A nanobody against ribosomal protein L7ae

A phenylalanine sits on a beta strand of 50S ribosomal protein L7ae from an unclassified Cenarchaeum, flanked in sequence by a lysine and an asparagine. This protein was the target, and the binder was a nanobody whose CDR3 loop lay along that strand. Every structure here was predicted, and every effect was derived by comparing computed interfaces, with nothing measured.

Target sequence: MQKLLNKALKDAAKEKQLVLGIKQVASAASSSSLVILSNRTDTKLETIEKTAQEANVPVLKFNGTSVSLGKMCGLQFRVSALSLTNGNSSIVQSIIRENE

Starting nanobody: EVQLVESGGGLVQAGGSLRLFCAASGFTFSDAPMAWLRQAPGKRREWVADIFSDGNTNYADSVKDRFTISRDNAKNTVSLQMNSLKPEDTAIYFCARRKSSDGFYISNPGHNFDYWGQGTQVTVSS

Backbone model:
Amino acid sequence: MQKLLNKALKDAAKEKQLVLGIKQVASAASSSSLVILSNRTDTKLETIEKTAQEANVPVLKFNGTSVSLGKMCGLQFRVSALSLTNGNSSIVQSIIRENE
Amino acid sequence: EVQLVESGGGLVQAGGSLRLFCAASGFTFSDAPMAWLRQAPGKRREWVADIFSDGNTNYADSVKDRFTISRDNAKNTVSLQMNSLKPEDTAIYFCARRKSSDGFYISNPGHNFDYWGQGTQVTVSS
């Protein structure tokens, strides 16, 4: 999982298709190809999750802290929400199949 | 071998309460997101509640504020406290494990359970 995710995040970042942070992900959720959230109980995260699910966007949640999620994503900082907005579904489909 | 064994079901009058239990074995329980599902006669199995490894919870709108999911990682158990029960809550209730990889799981409804038990019957009479 982590190798696939790090590859997807690097590719999206190069193409300006990586969205970070709760406010920015909330705006992008319904048009994203993948949404990644911390599993914390938070009204803003719950709203993002519902918005993405209603738009049939896959939601990947993480069992851990925002510090750990940042580390798993290869980031030097904590993160509670991020999304990929690229239309490239091949690596996203590989991530989904890893969890199926 | 993964095993999920549900208990605590029974017959209860509308407005009553029941507490369901799930005993888990054969995997690292403290790492696994757990859920309760239910299947009413003639209907598809539906999601009821989730509990994550850190204790965070989510509920289906139909049970919110009436049901409480909890877990005990020391005893490898998941519980579902069901209050203010209605006849439409009548179903077989299943304890389920969500599939995960490296602590990640897909949370979209209707997907990503890889194990569930045989279930326990809950019948709510008028």

Residues are numbered sequentially along each chain, with no antibody numbering scheme.

The first design put asparagine in place of Asp31 in CDR1 and phenylalanine in place of Tyr105 in CDR3, and was expected to reduce affinity. Asp31 had only grazed target Asn63, while Tyr105 had rested against target Lys61, their backbones joined by a hydrogen bond. The variant could not be placed reliably on the target, and neither mutation could be singled out. The starting nanobody remained the running best.

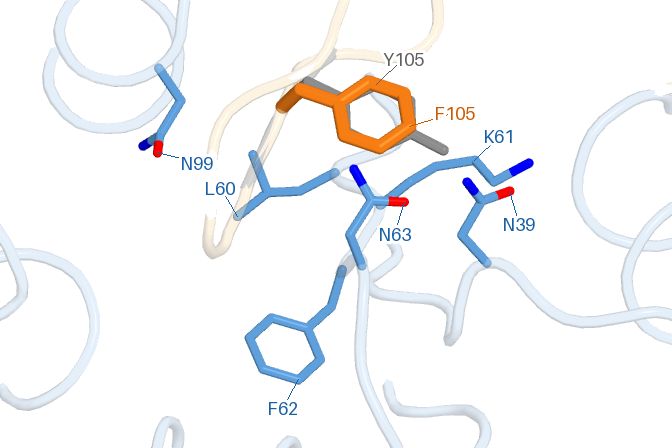
Phenylalanine in place of Tyr105 near target Asn39, Lys61 and Asn63, with the old side chain gray, the new one orange and target residues blue. Each close-up shows one of several predicted models, with close polar atoms joined by dashes; the text goes by what most predictions agree on, which may be fewer bonds.

Leucine in place of Gly103 in CDR3 was predicted to be very harmful. The glycine had shared a backbone hydrogen bond with target Asn63, and with leucine no dependable binding mode emerged. Glycine takes little room and adopts backbone angles that other residues resist, and either property may have helped the loop meet the strand.

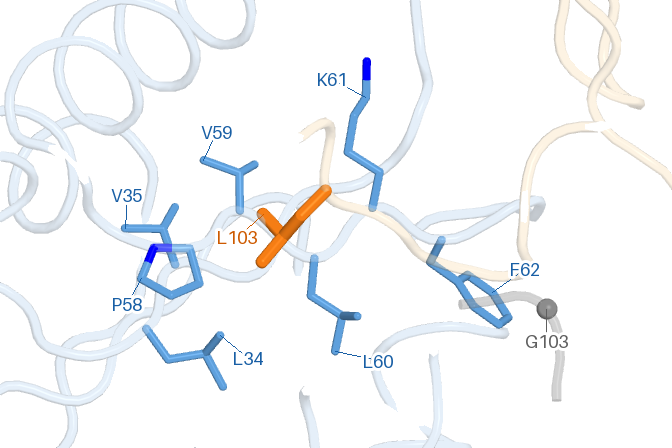
Leucine in place of Gly103, laid onto the earlier design's pose, with target Leu60, Lys61 and Phe62.

Lysine in place of Asn58 in CDR2, together with isoleucine in place of Ser101 in CDR3, was expected to enhance affinity. Ser101 had touched target Met1 and hydrogen-bonded to target Glu98, whereas isoleucine lay against Glu98. Asn58 had made no lasting contact, and the lysine came near the like charge of target Lys61. Binder Asp102 also lost its hydrogen bond to the backbone of target Gln2. These contacts did not readily explain the gain, but both mutations were carried forward as the running best.

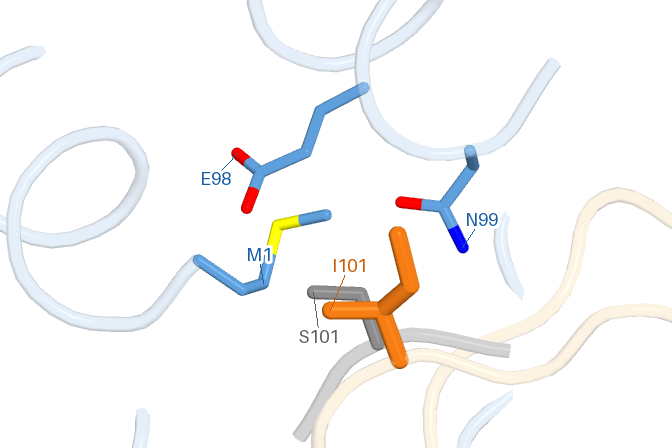
Isoleucine in place of Ser101, with target Met1, Glu98 and Asn99.

Aspartate in place of both Ser53 in CDR2 and Phe104 in CDR3 was expected to reduce affinity greatly. Ser53 had hydrogen-bonded to target Asn63. Phe104 had nestled among target Met1, Leu5, Leu60, Phe62, Leu69 and Met72, its backbone bonded to target Asn99. The variant had no trustworthy placement. Stripping water from a carboxylate to bury it in such a nonpolar pocket is costly, which offered a likely reason, though the CDR2 mutation may have contributed.

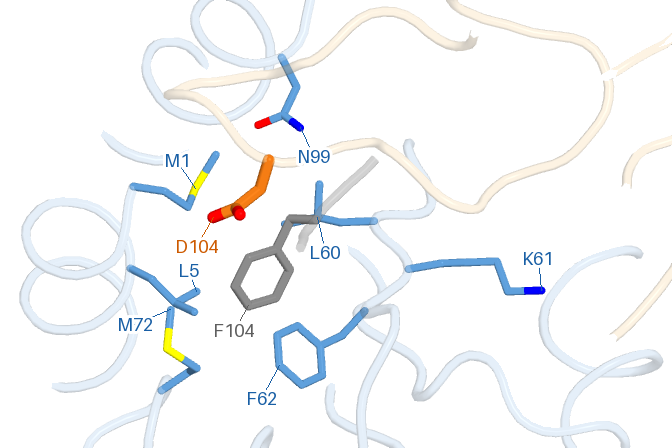
Aspartate in place of Phe104, laid onto the earlier design's pose, with target Met1, Leu5, Leu60, Phe62 and Met72.

Methionine in place of Phe52 in CDR2 and glutamate in place of Asp102 in CDR3 were predicted to be harmless, without benefit. The methionine only brushed target Asn39, against which the ring had packed, and binder Asn56 lost its hydrogen bond to that residue's backbone. The longer glutamate kept the contact with target Met1 and bonded to the backbone of Met1 and Gln2. Gains and losses may have cancelled, and the running best stood.

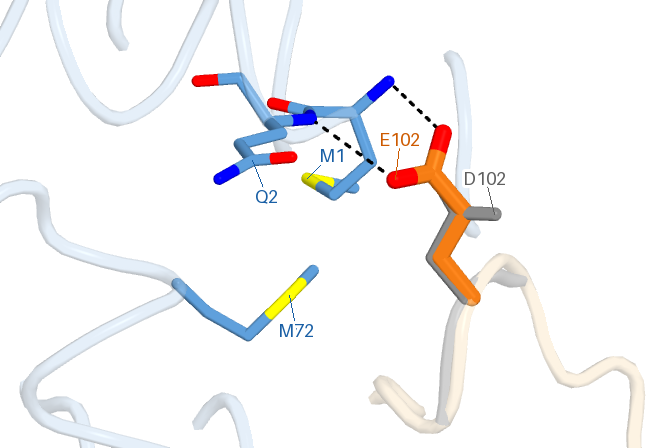
Glutamate in place of Asp102, with target Met1, Gln2 and Met72.

The next design, with serine in place of Ile101 and leucine in place of Gly103, was expected to reduce affinity sharply. Ile101 had leaned on target Glu98 and Gly103 had bonded to target Asn63, but the new contacts were too uncertain to read. Since serine had served in the starting nanobody and leucine had already fared badly alone, leucine was the likelier cause.

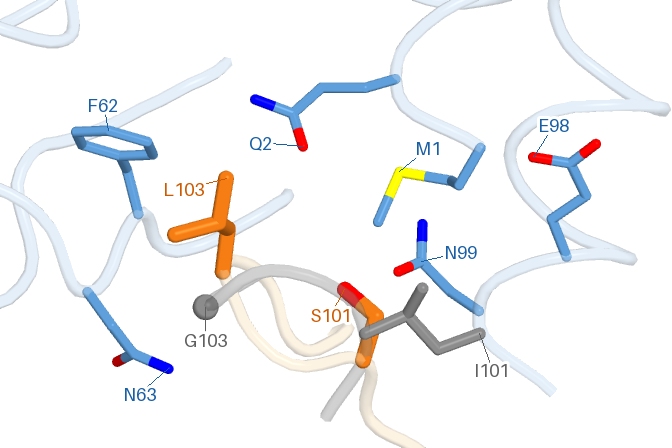
Serine in place of Ile101 and leucine in place of Gly103, with target Met1, Phe62, Asn63 and Glu98.

Arginine in place of Ser107 in CDR3 was predicted to be harmful. The serine had hydrogen-bonded to Glu49 and Gln53 on a target helix, paired with the backbone of target Val59 and touched target Lys61. Arginine exchanged all this for a salt bridge with Glu49. CDR2 gained contacts with target Arg40, Thr41 and Asn63, but binder Lys99, Tyr105 and Asn108 lost some of theirs. The charge pair apparently could not replace a small residue that held the loop close to the strand.

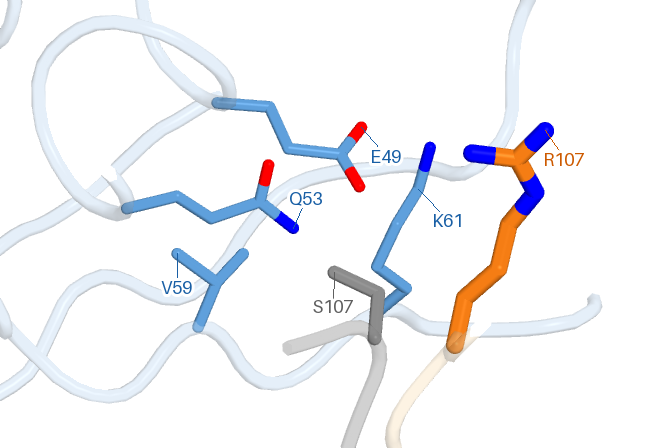
Arginine in place of Ser107, with target Glu49, Gln53, Val59 and Lys61.

With proline in place of Lys58 and leucine in place of Phe104, a large reduction in affinity was expected. Lys58 had been near target Lys61 and Phe104 had filled the nonpolar pocket, but the variant found no convincing position. Leucine may have filled the pocket poorly, or proline may have distorted the CDR2 backbone, and the two possibilities could not be separated.

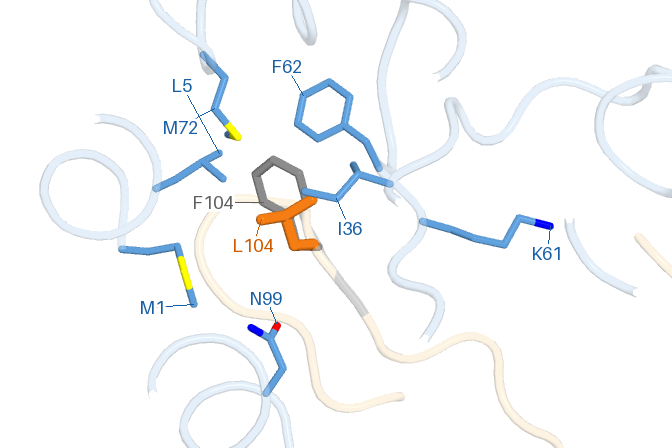
Leucine in place of Phe104, with target Met1, Leu5, Ile36, Phe62 and Met72.

Methionine in place of both Phe104 and Ile106 was expected to leave affinity about the same. Met104 lay against target Ile36, Leu60 and Phe62, giving up the ring's contacts with the helices. Ile106 had packed against target Ile96 and Asn99, whereas Met106 only skimmed that area. A flexible nonpolar chain thus seemed acceptable in the pocket, at least in this pairing. Neither mutation was kept.

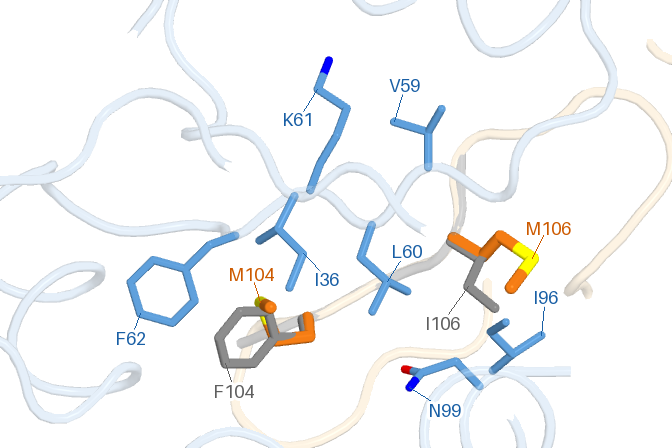
Methionine in place of Phe104 and Ile106, with target Ile36, Leu60, Phe62, Ile96 and Asn99.

In CDR1, serine in place of Asp31 and tyrosine in place of Ala32 were predicted to be harmless but no improvement. Neither original residue had a persistent contact in the running best. The serine just reached target Asn63 and the tyrosine found no regular partner, suggesting that these positions lay at the margin of the interface. The running best was unchanged.

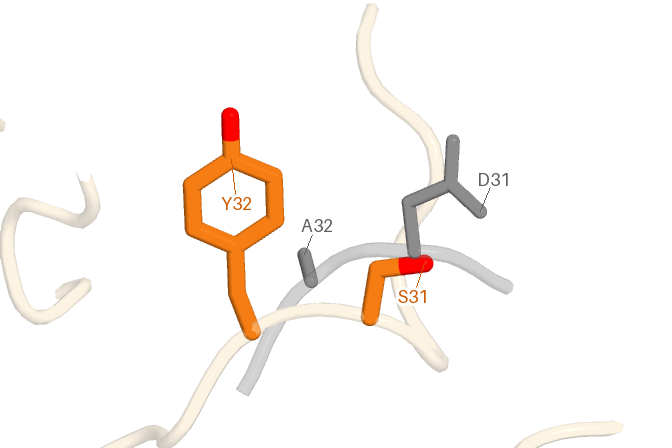
Serine in place of Asp31 and tyrosine in place of Ala32, with no target residue close enough to be drawn.

Isoleucine in place of Asp102 was predicted to be very harmful. Aspartate had rested on target Met1, and without it the complex could not be modelled with confidence. A branched nonpolar residue may have suited this part of the loop less well than an acidic one, although the contacts did not establish why.

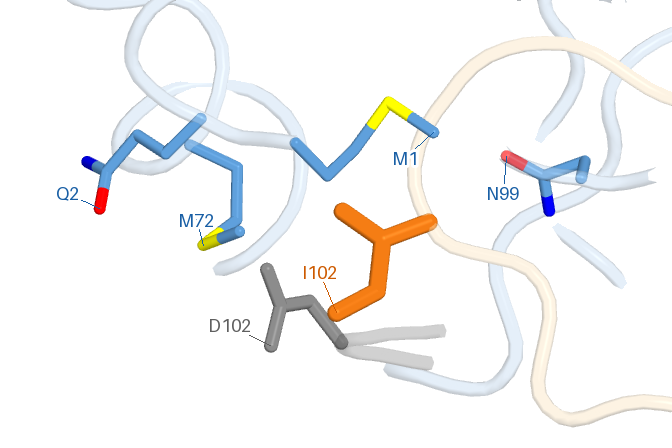
Isoleucine in place of Asp102, laid onto the earlier design's pose, with target Met1, Gln2 and Met72.

Tryptophan in place of Tyr105 and glycine in place of Asn112, both in CDR3, were predicted to be helpful. Tryptophan lacked the hydrogen bond that tyrosine had made to target Asn39, but kept the packing on Asn39 and Lys61 and the backbone bond, and spread onto target Phe62 and Asn63. Asn112 had grazed target Asn99 and Glu100, while glycine had no stable contact. In CDR2, Lys58 gained hydrogen bonds to target Thr41 and the Asn39 backbone as Ser53 and Asn56 lost their bonds to the target. This design became the running best, though by itself it could not show which mutation mattered.

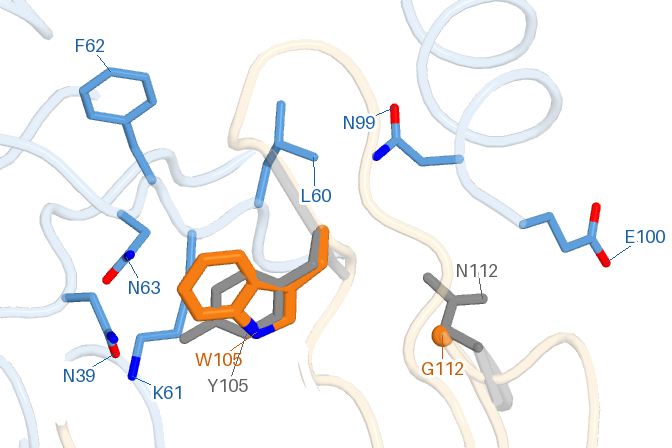
Tryptophan in place of Tyr105 and glycine in place of Asn112, with target Asn39, Lys61, Phe62, Asn63 and Glu100.

Isoleucine in place of Asp102, combined with methionine in place of Phe104, was expected to reduce affinity. Isoleucine kept the contact with target Met1 and added Gln2. Methionine stayed in the pocket but lost target Met1, Leu69 and the backbone bond to Asn99, and binder Lys58 released target Thr41. The earlier designs cast more suspicion on isoleucine, without clearing methionine.

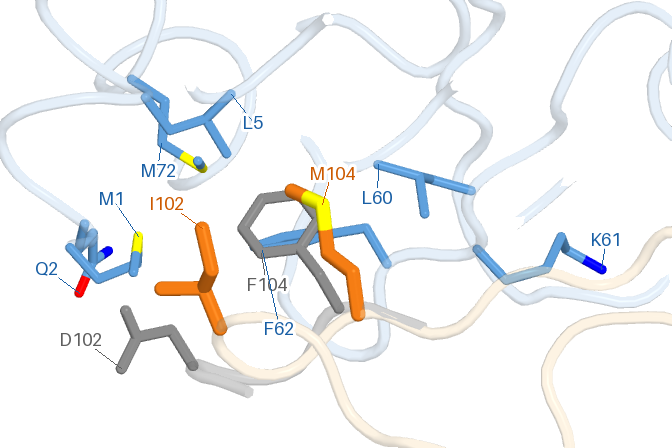
Isoleucine in place of Asp102 and methionine in place of Phe104, with target Met1, Gln2, Leu5, Phe62 and Met72.

Arginine in place of Phe104 was predicted to be harmful. It still lay against target Leu5, Leu60 and Phe62 and hydrogen-bonded to Gln2, but no longer reached Met1, Leu69 or Met72. Binder Phe52 and Lys58 also lost contacts. The arginine's hydrocarbon stem probably replaced only part of the ring's nonpolar surface.

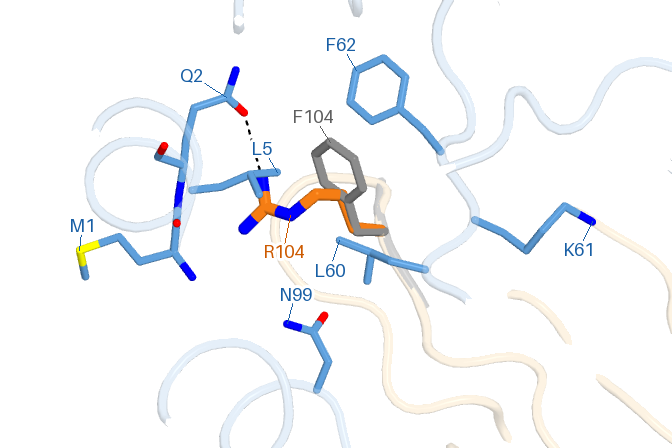
Arginine in place of Phe104, with target Gln2, Leu5, Leu60 and Phe62.

A design with leucine in place of Gly103 and tyrosine in place of Trp105 was expected to reduce affinity. Here leucine kept the backbone bond to target Asn63 and packed against Phe62 and Asn63, while tyrosine withdrew from those residues and regained its bond to target Asn39. Neighbouring CDR3 residues gained packing, but binder Phe52 left target Asn63, and binder Lys58 and Lys99 lost hydrogen bonds to the target backbone. Leucine could therefore be accommodated, apparently at a cost elsewhere.

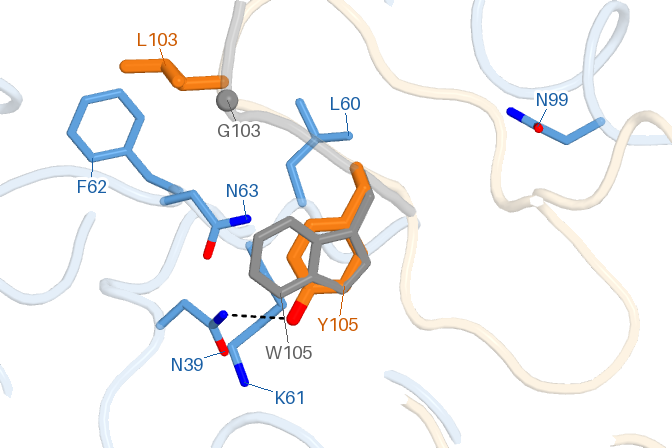
Leucine in place of Gly103 and tyrosine in place of Trp105, with target Asn39, Lys61, Phe62 and Asn63.

Tyrosine in place of Trp105, on its own, was expected to enhance affinity greatly, and this design became the running best. Tyrosine traded the indole's contacts with target Phe62 and Asn63 for the hydrogen bond to Asn39, while binder Ile101 gained target Met1 and binder Asp102 gained target Met72. A well-placed hydroxyl seemed to be worth more than a larger ring. The result also traced the preceding loss to Leu103. Moreover, this design differed from the earlier Lys58 and Ile101 design only by Gly112, so the glycine accounted for the gain between them, perhaps by letting the loop settle differently.

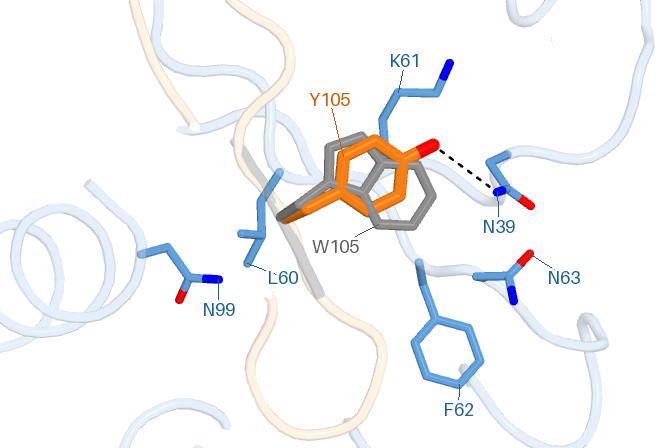
Tyrosine in place of Trp105, with target Asn39, Lys61, Phe62 and Asn63.

Arginine in place of Phe104 and methionine in place of Pro109, both in CDR3, were predicted to be very harmful. Phe104 had occupied the pocket and Pro109 had rested on target Gln53, and the variant had no reliable placement. Arginine had already been unfavorable alone, and losing the rigid proline may have loosened the loop further.

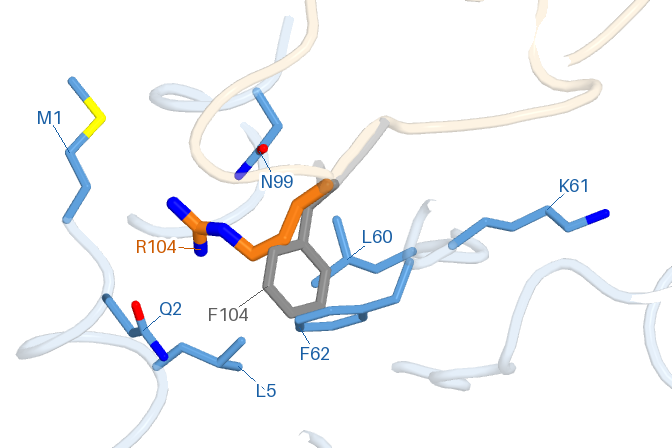
Arginine in place of Phe104, with target Met1, Gln2, Leu5, Leu60 and Phe62.

The best design overall carried lysine in place of Asn58, isoleucine in place of Ser101 and glycine in place of Asn112, with Tyr105 restored. Together these mutations were expected to enhance affinity greatly over the starting nanobody.

Final nanobody: EVQLVESGGGLVQAGGSLRLFCAASGFTFSDAPMAWLRQAPGKRREWVADIFSDGNTKYADSVKDRFTISRDNAKNTVSLQMNSLKPEDTAIYFCARRKSIDGFYISNPGHGFDYWGQGTQVTVSS

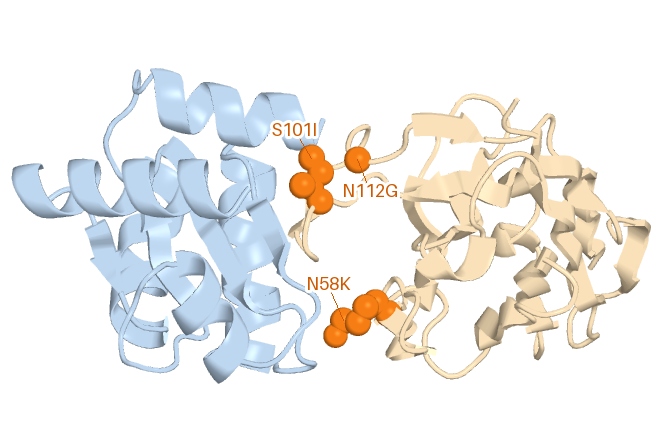
The whole final complex, with the target pale blue, the binder pale orange and the side chains that differ from the start as orange spheres.

Against this target, the predictions favored a CDR3 whose backbone at positions 103, 105 and 107 paired with target Asn63, Lys61 and Val59. Along that stretch of the binder they favored glycine at 103, phenylalanine at 104 for the pocket around target Phe62, tyrosine at 105 to bond with target Asn39, and a small polar serine at 107 for target Glu49 and Gln53. Supporting these were an acidic residue at binder position 102, glycine at 112, and lysine at 58 with isoleucine at 101, which were introduced only as a pair. Methionine at 104 was tolerated alongside methionine at 106, and the CDR1 mutations tried offered no evident gain. The predictions weighed against charge at 104, leucine at 103, isoleucine at 102 and arginine at 107, even where the new side chain made contacts of its own.